# Mutational analysis of a minibinder against a DinB-like domain

The surface covered by the binder on the DinB-like domain-containing protein from Planctomycetota was mainly helical and largely nonpolar, with acidic residues at one end and an arginine and the C-terminal loop at the other. All structures and outcomes described here were computed, and none was confirmed by experiment.

Target sequence: MIAVHVKDAIRSTMNLSDMVFRGYLGDLEDADLMRRPGKGCNHLAWQIGHLVVAEIMMLGGMFPEFKTELPEGFEEAHHKDKVDCDDASKFNTLAEYLELMTKVRANTLAALEAMDESKLDDPAPEQMRAFCPTVGDMMILIGTHPMMHAGQVVPVRRECGKPVMF

Starting 64-residue minibinder: SFLSQFFSEEELEFLYSKDGEYGYFLFEFYHAYAKFKVKSLKEGSPSIEEFRKIAREILEKFRR

The predicted pose of the binder on its target:
Amino acid sequence: MIAVHVKDAIRSTMNLSDMVFRGYLGDLEDADLMRRPGKGCNHLAWQIGHLVVAEIMMLGGMFPEFKTELPEGFEEAHHKDKVDCDDASKFNTLAEYLELMTKVRANTLAALEAMDESKLDDPAPEQMRAFCPTVGDMMILIGTHPMMHAGQVVPVRRECGKPVMF
Amino acid sequence: SFLSQFFSEEELEFLYSKDGEYGYFLFEFYHAYAKFKVKSLKEGSPSIEEFRKIAREILEKFRR
Repeated sequence: MIAVHVKDAIRSTMNLSDMVFRGYLGDLEDADLMRRPGKGCNHLAWQIGHLVVAEIMMLGGMFPEFKTELPEGFEEAHHKDKVDCDDASKFNTLAEYLELMTKVRANTLAALEAMDESKLDDPAPEQMRAFCPTVGDMMILIGTHPMMHAGQVVPVRRECGKPVMF
Repeated sequence: SFLSQFFSEEELEFLYSKDGEYGYFLFEFYHAYAKFKVKSLKEGSPSIEEFRKIAREILEKFRR
């Protein structure tokens, strides 16, 4: 077995969540993204866009040079003020969301690759420290956050007659 | 599956029945697992058996 380092564990976490989330989404149709997983939940399109914005902002807060540029209007369309919007024309196709996810995660992984392992122990941005004390904690959160949204895809998959993957 | 290493079929069926709350469980479990891996690599502990206790606590939290 090759020796496992802390950056390797974080990279593995990021790769796992990306694989799981894409796997749950990959056979859905664009219209399926407008489905809500349950009462009080946002539809999947909003959730994917939120996930993209959240990763960009967390990474950019630590490493501004790795911040992915958002399409015009994208952040506004996926803002908390839009949780009740069911107008499909305001959201993106699955292919567009997957492309953005690829670009954002590539920048996240590039930042992880570029940093010295000691950087992981640096303090996180001040507004995040109560929740994520260190850069390492923030990078872990970026890696695990998609799992919350992957779990939200499960009820939609059931509704569409698709298998639940575990 | 990975989850089946920590939870029985009955426990997994319970979790699947939680609809939107299942996402919070997945996040909490995998977040705890990621932090466990990092801590174990840096310090040589905790053990996987100590993590199993954490996994049980997370499950019980969602049973309430």

The binder's third helix supplied most of the starting interface. Each variant was made from, and compared with, the best design so far, termed the incumbent. Residues belong to the binder unless identified as the target's.

## The third helix and the N-terminus

In the presence of G23W and K42Y, predicted binding was greatly diminished, and no reliable complex emerged. Gly23 had lain near target Met147, Met148, Gly151 and Gln152, where tryptophan may not fit. Tyrosine also could not replace the salt bridge from Lys42 to target Asp121.

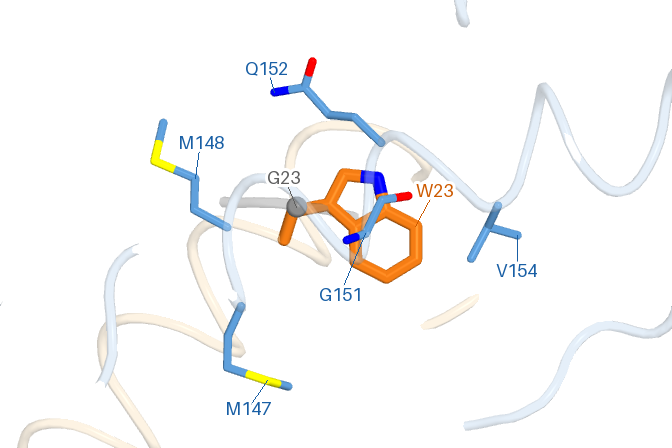
G23W, with the old residue gray, the new orange, and target residues including Met148 and Gly151 blue. Dashes in these pictures mark polar contacts in a single prediction; the text follows the consensus of the predictions, so the two can differ.

The modeled complex suggested that S1T with L26P greatly loosened binding. Position 1 still grazed target Phe166, and Pro26 retained the leucine's contact with target Met147, but Tyr22 left target Gly151 and Val154. Proline, lacking a backbone amide hydrogen, probably distorted the helix.

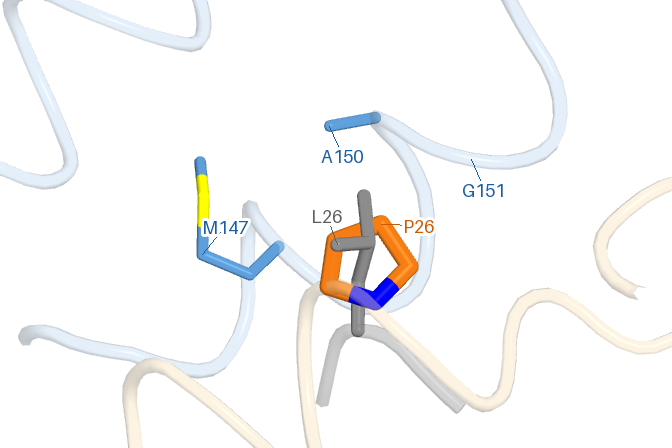
L26P beside target Met147, Ala150 and Gly151.

The Y16F/L26K variant's predicted binding paralleled the incumbent's. In the second helix, Phe16 kept the backbone hydrogen bond to target Arg158 and added packing against target Val164. Lys26 met target Tyr24 and Met147, its aliphatic stem plausibly substituting for leucine.

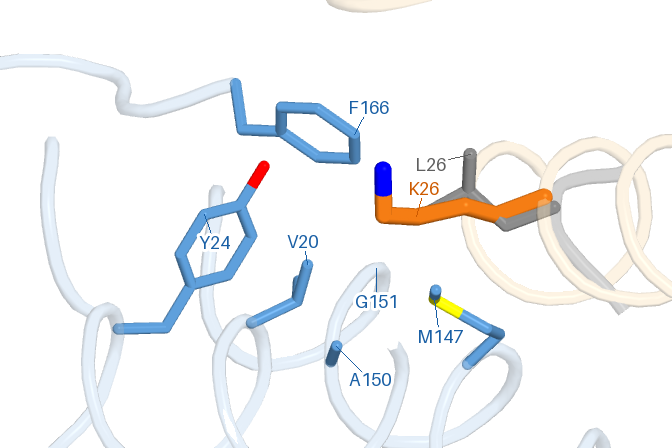
L26K with target Tyr24 and Met147.

With S1L, L3I and K37R, computed binding appeared unaffected. Arg37 settled against target Ala9 and Phe2 against target Leu16, Met19 and Phe166, while Leu1 and Ile3 made only glancing contact. Loss of the bond between Tyr16 and target Arg158 may have offset these gains.

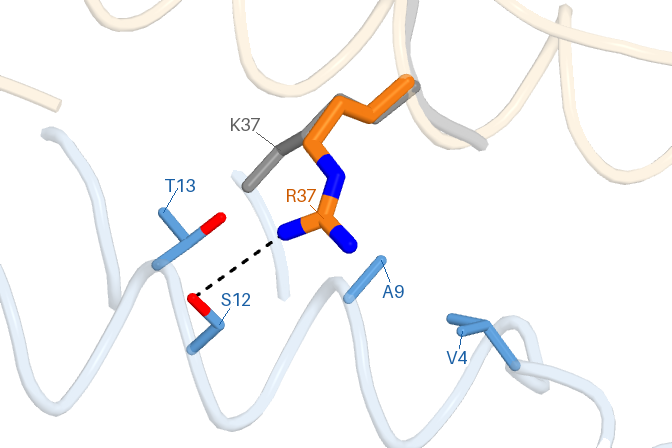
K37R near target Ala9, Ser12 and Thr13.

Modeling indicated that H31S with V38M loosened binding sharply. Ser31 kept the hydrogen bond to target Thr144 but lost the histidine's packing against target Ile140, Leu141 and Thr144, and Lys35 lost its salt bridge to target Asp137. Met38 added target Ile10, apparently without compensating.

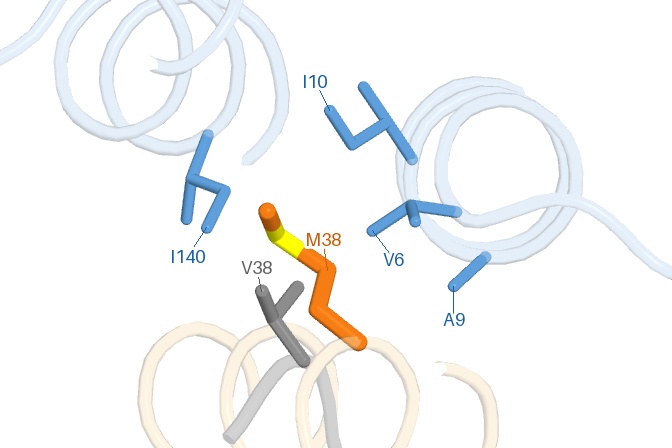
V38M among target Val6, Ile10 and Ile140.

The S1W/H31M variant matched the incumbent in predicted binding. Trp1 formed a backbone hydrogen bond with target Phe166. Met31 preserved the histidine's packing without its hydrogen bond, and the Lys35 salt bridge was again lost. Comparison with serine suggested that filling this site mattered more than hydrogen bonding, although neither mutation was tested alone.

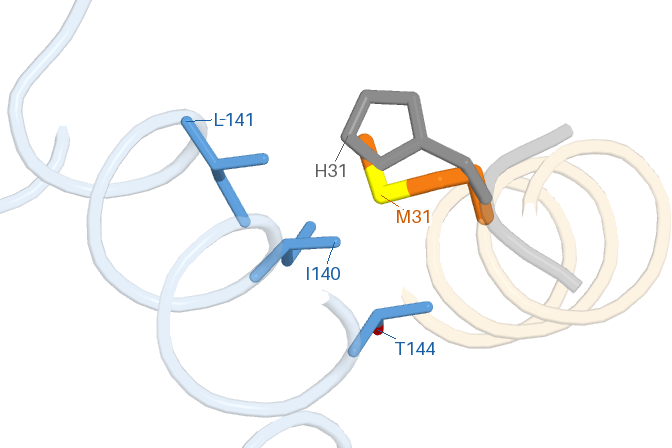
H31M beside target Ile140, Leu141 and Thr144.

## Along the contact face of the third helix

With Y16V, G23L and K37H present, expected binding fell steeply, and the binder could not be placed with confidence. As with tryptophan, a bulky replacement for Gly23 may have crowded the opposing target helix.

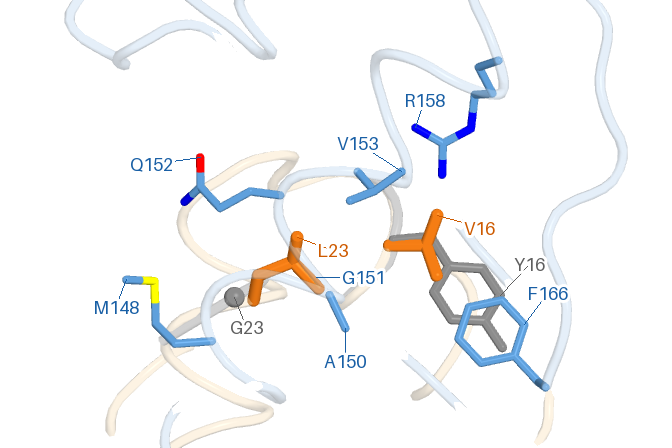
G23L and Y16V laid onto the incumbent's pose, near target Gly151, Gln152 and Arg158.

The model suggested that K37H with V38Y left binding essentially unchanged. His37 rested against target Ala9, and Tyr38 added target Ile10 to the valine's partners, target Val6 and Ile140. This tolerance of bulk at position 38 pointed to Ser31, rather than Met38, as the earlier liability.

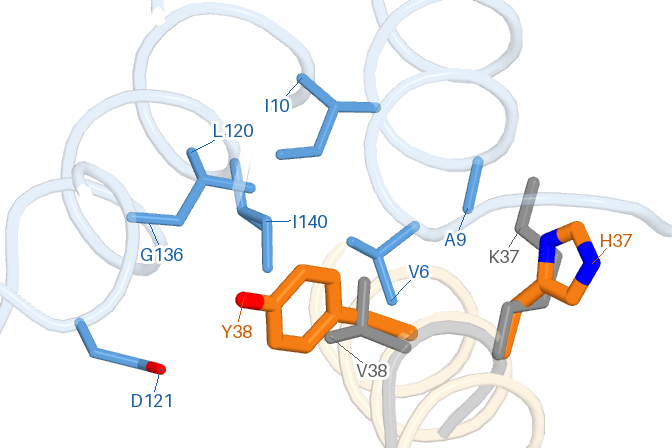
V38Y and K37H with target Val6, Ala9, Ile10 and Ile140.

The Y24W/A34P/V38T variant's predicted binding fell far below the incumbent's, with no dependable complex. The original residues had contacted target Met148 (Tyr24), target Thr13 (Ala34) and target Val6 and Ile140 (Val38). A mid-helix proline was a likely, but unisolated, cause.

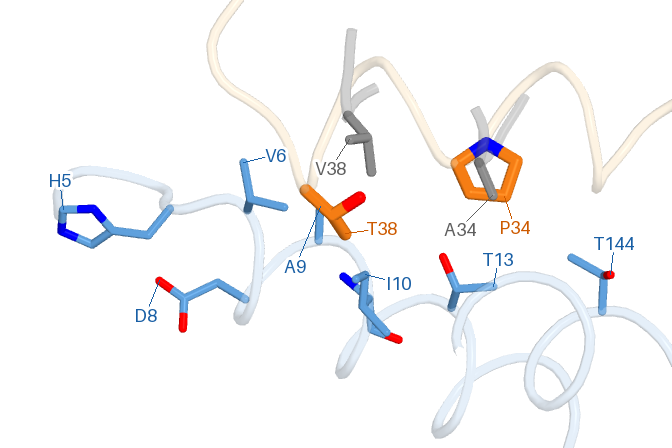
V38T and A34P laid onto the incumbent's pose, near target Val6 and Thr13.

In the presence of L3Y and F27R, modeled binding was much diminished. Tyr3 gained target Phe166, but whereas Phe27 had spanned target Leu141, Thr144, His145 and Met148, Arg27 retained only the methionine. A charged group probably suited this largely nonpolar patch poorly.

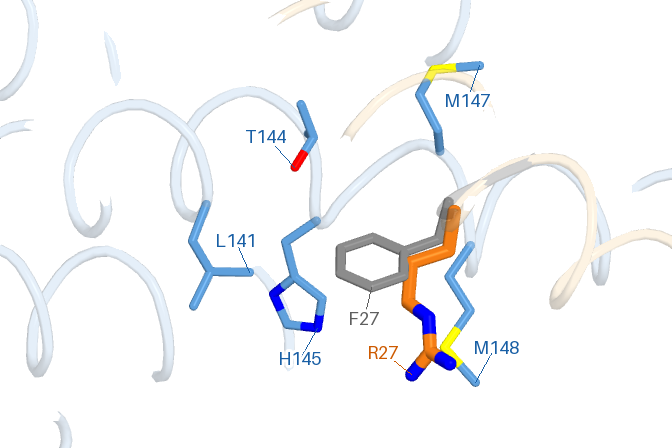
F27R with target Leu141, Thr144, His145 and Met148.

The modeled complex suggested that G20P with L26M tightened binding, and this variant became the incumbent. Pro20 exchanged the glycine's backbone hydrogen bond to target Gln152 for packing against target Cys41. Met26 reached beyond target Met147 to target Ala150 and Gly151. Proline is often well tolerated at the start of a helix, and flexible methionine can follow a shallow surface, so either could have contributed.

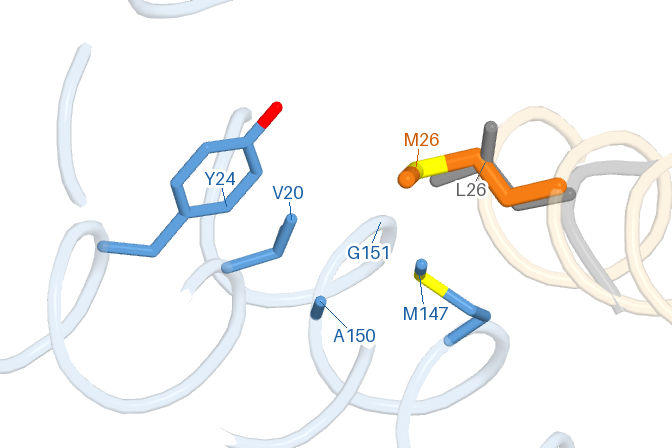
L26M beside target Met147, Ala150 and Gly151.

The G23I/A34L/K42N variant greatly underperformed the new incumbent in predicted binding and yielded no trustworthy placement. It enlarged two small residues facing the target and removed the charge paired with target Asp121; these effects could not be separated.

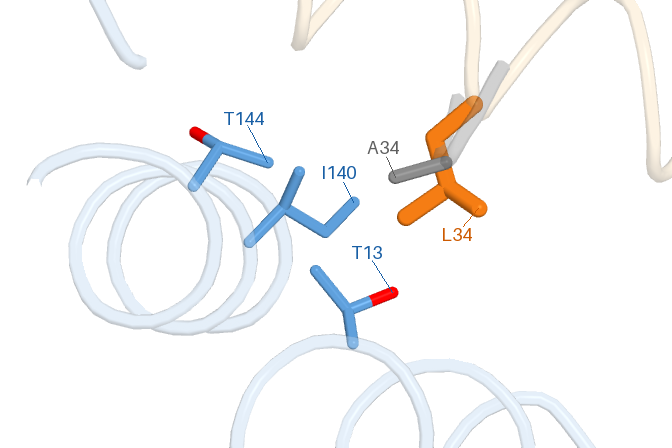
A34L near target Thr13, Ile140 and Thr144.

With G23N and K42A, computed binding appeared severely diminished. Asn23 pressed against target Gly151 and Gln152, while Pro20, Tyr24 and Met26 lost target Cys41, Met148 and Gly151, respectively. The added side chain may have wedged the helices apart, although Ala42 also forfeited the salt bridge to target Asp121.

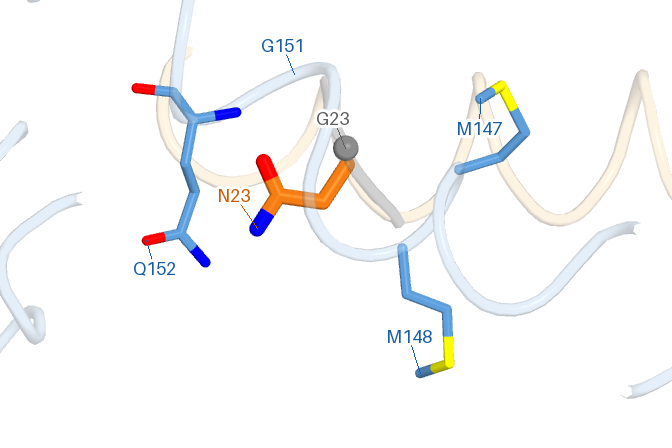
G23N with target Met147, Met148, Gly151 and Gln152.

## The second helix, its adjoining loop and the third helix

Modeling suggested that Y16A with L41Y did not appreciably change binding. Ala16 gave up target Val154 and Val164 but kept target Phe166 and the backbone bond to target Arg158. Position 41 shifted from target Val4 and Val6 to target Asp8 and Ala9. The ring at position 16 thus seemed dispensable.

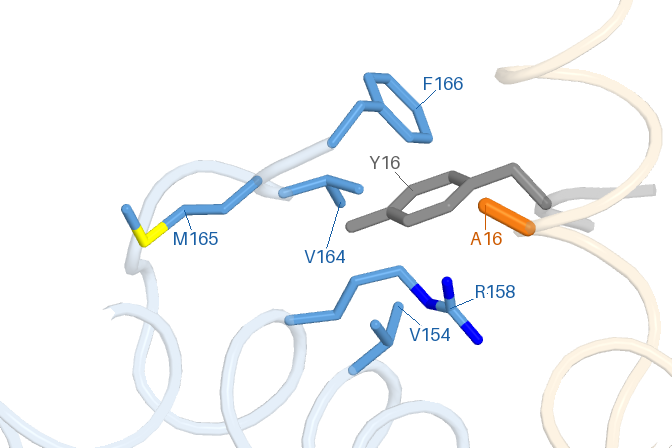
Y16A near target Val154, Arg158, Val164 and Phe166.

The Y16W/Y24K/F27I variant trailed the incumbent by a wide margin in predicted binding, and its placement was unresolved. Tyr24 and Phe27 had both covered target Met148, so losing their rings plausibly undermined the central interface, although Trp16 could also have contributed.

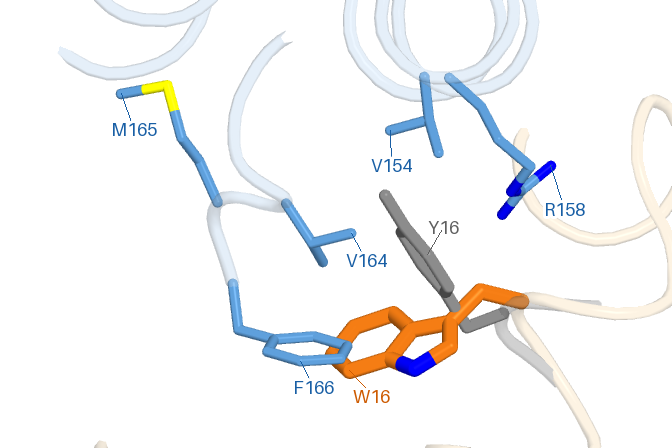
Y16W laid onto the incumbent's pose, near target Val154, Arg158 and Phe166.

In the presence of D19M and A34R, expected binding dropped markedly, leaving no credible complex. Methionine could not maintain the salt bridge from loop residue Asp19 to target Arg158, and arginine was perhaps too large for the space that Ala34 occupied against target Thr13.

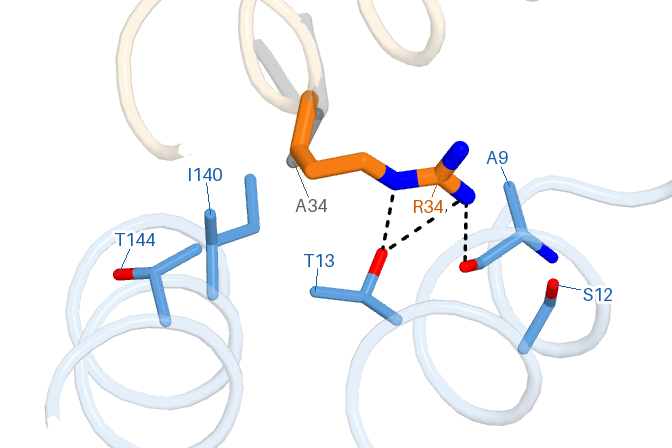
A34R near target Ala9, Thr13 and Ile140.

The model indicated that S17N with Y30H tightened binding, and both were carried forward. Ser17 had made no stable contact, whereas the longer Asn17 hydrogen-bonded to target Arg158, a plausible source of the gain. His30 kept target Met147 but relinquished target Leu16, which Phe2 then covered.

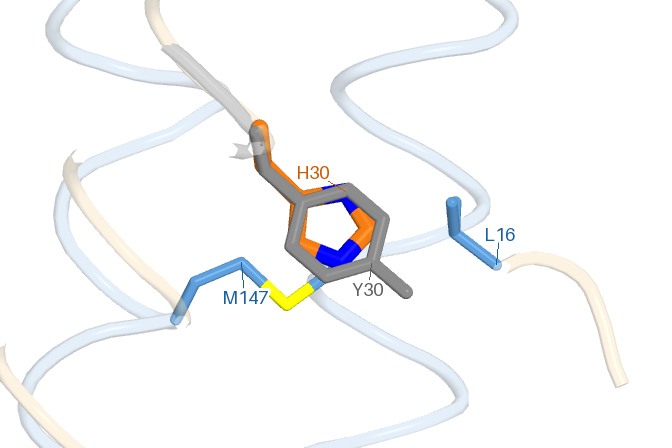
Y30H with target Leu16 and Met147.

The Y16R/L41I variant's predicted binding paralleled that of the updated incumbent. Arg16 lost the tyrosine's nonpolar packing and hydrogen-bonded to the target backbone at Phe166 instead of Met165. Ile41 kept target Val6 and traded target Val4 for target Ala3 and His5. These exchanges apparently balanced.

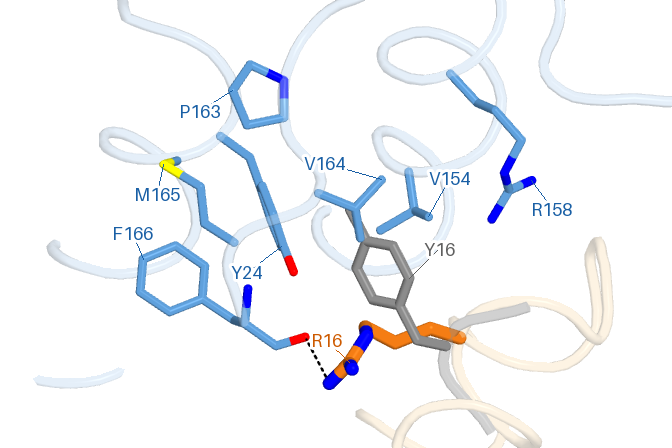
Y16R beside target Arg158, Met165 and Phe166.

With F2L, Y16R and D19G, predicted binding was enhanced, and all three were retained. Leu2 only brushed target Leu16, while Arg16 lay against target Val154, Arg158 and Val164 and bonded to the backbone of target Phe166. Glu13 took over from Asp19 as the salt-bridge partner of target Arg158, and Pro20 gained target Pro37 and a backbone hydrogen bond to target Gln152. Glycine may have let the loop settle more favorably, although its effect was not isolated.

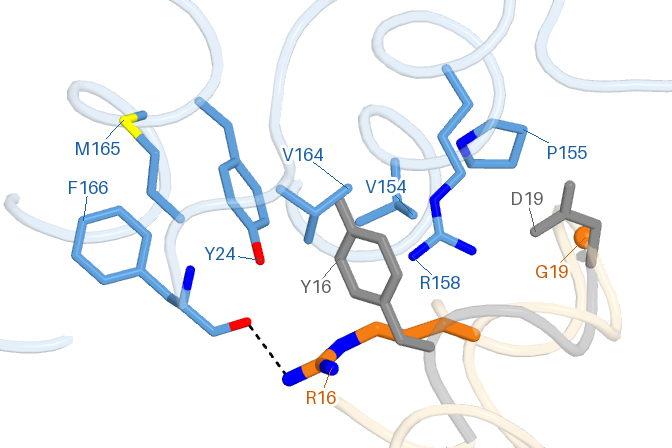
Y16R and D19G with target Val154, Pro155, Arg158 and Phe166.

## The whole interface

The best design carried F2L, Y16R, S17N, D19G, G20P, L26M and Y30H. Its interface was confidently modeled, and its predicted binding far exceeded that of the start.

Final sequence: SLLSQFFSEEELEFLRNKGPEYGYFMFEFHHAYAKFKVKSLKEGSPSIEEFRKIAREILEKFRR

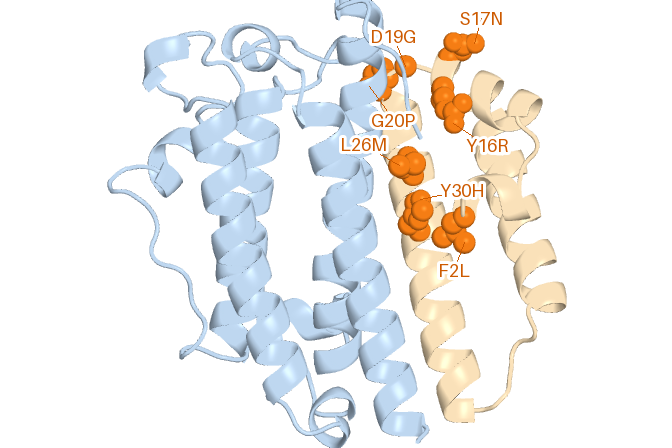
The final complex, with the target pale blue, the binder pale orange and side chains differing from the start as orange spheres.

The predictions favored a largely nonpolar helical face, with aromatic Phe27 over target Leu141 to Met148, Tyr24 beside it, and a space-filling histidine or methionine at position 31. Glycine at 23 and alanine at 34 appeared to permit close approach, as every variant replacing either fared far worse. The same held for Lys42, opposite target Asp121, but it was only ever mutated alongside Gly23. Positions 16, 37, 38 and 41 were more permissive.

Toward the target's C-terminal end, the favored combination was proline at the start of the third helix, methionine at 26, histidine at 30, glycine at 19, and Glu13, Arg16 and Asn17 around target Arg158. The predictions argued against proline deeper within the third helix, serine at 31, and arginine or isoleucine at 27. Because mutations always came in groups, each of these preferences remained an inference.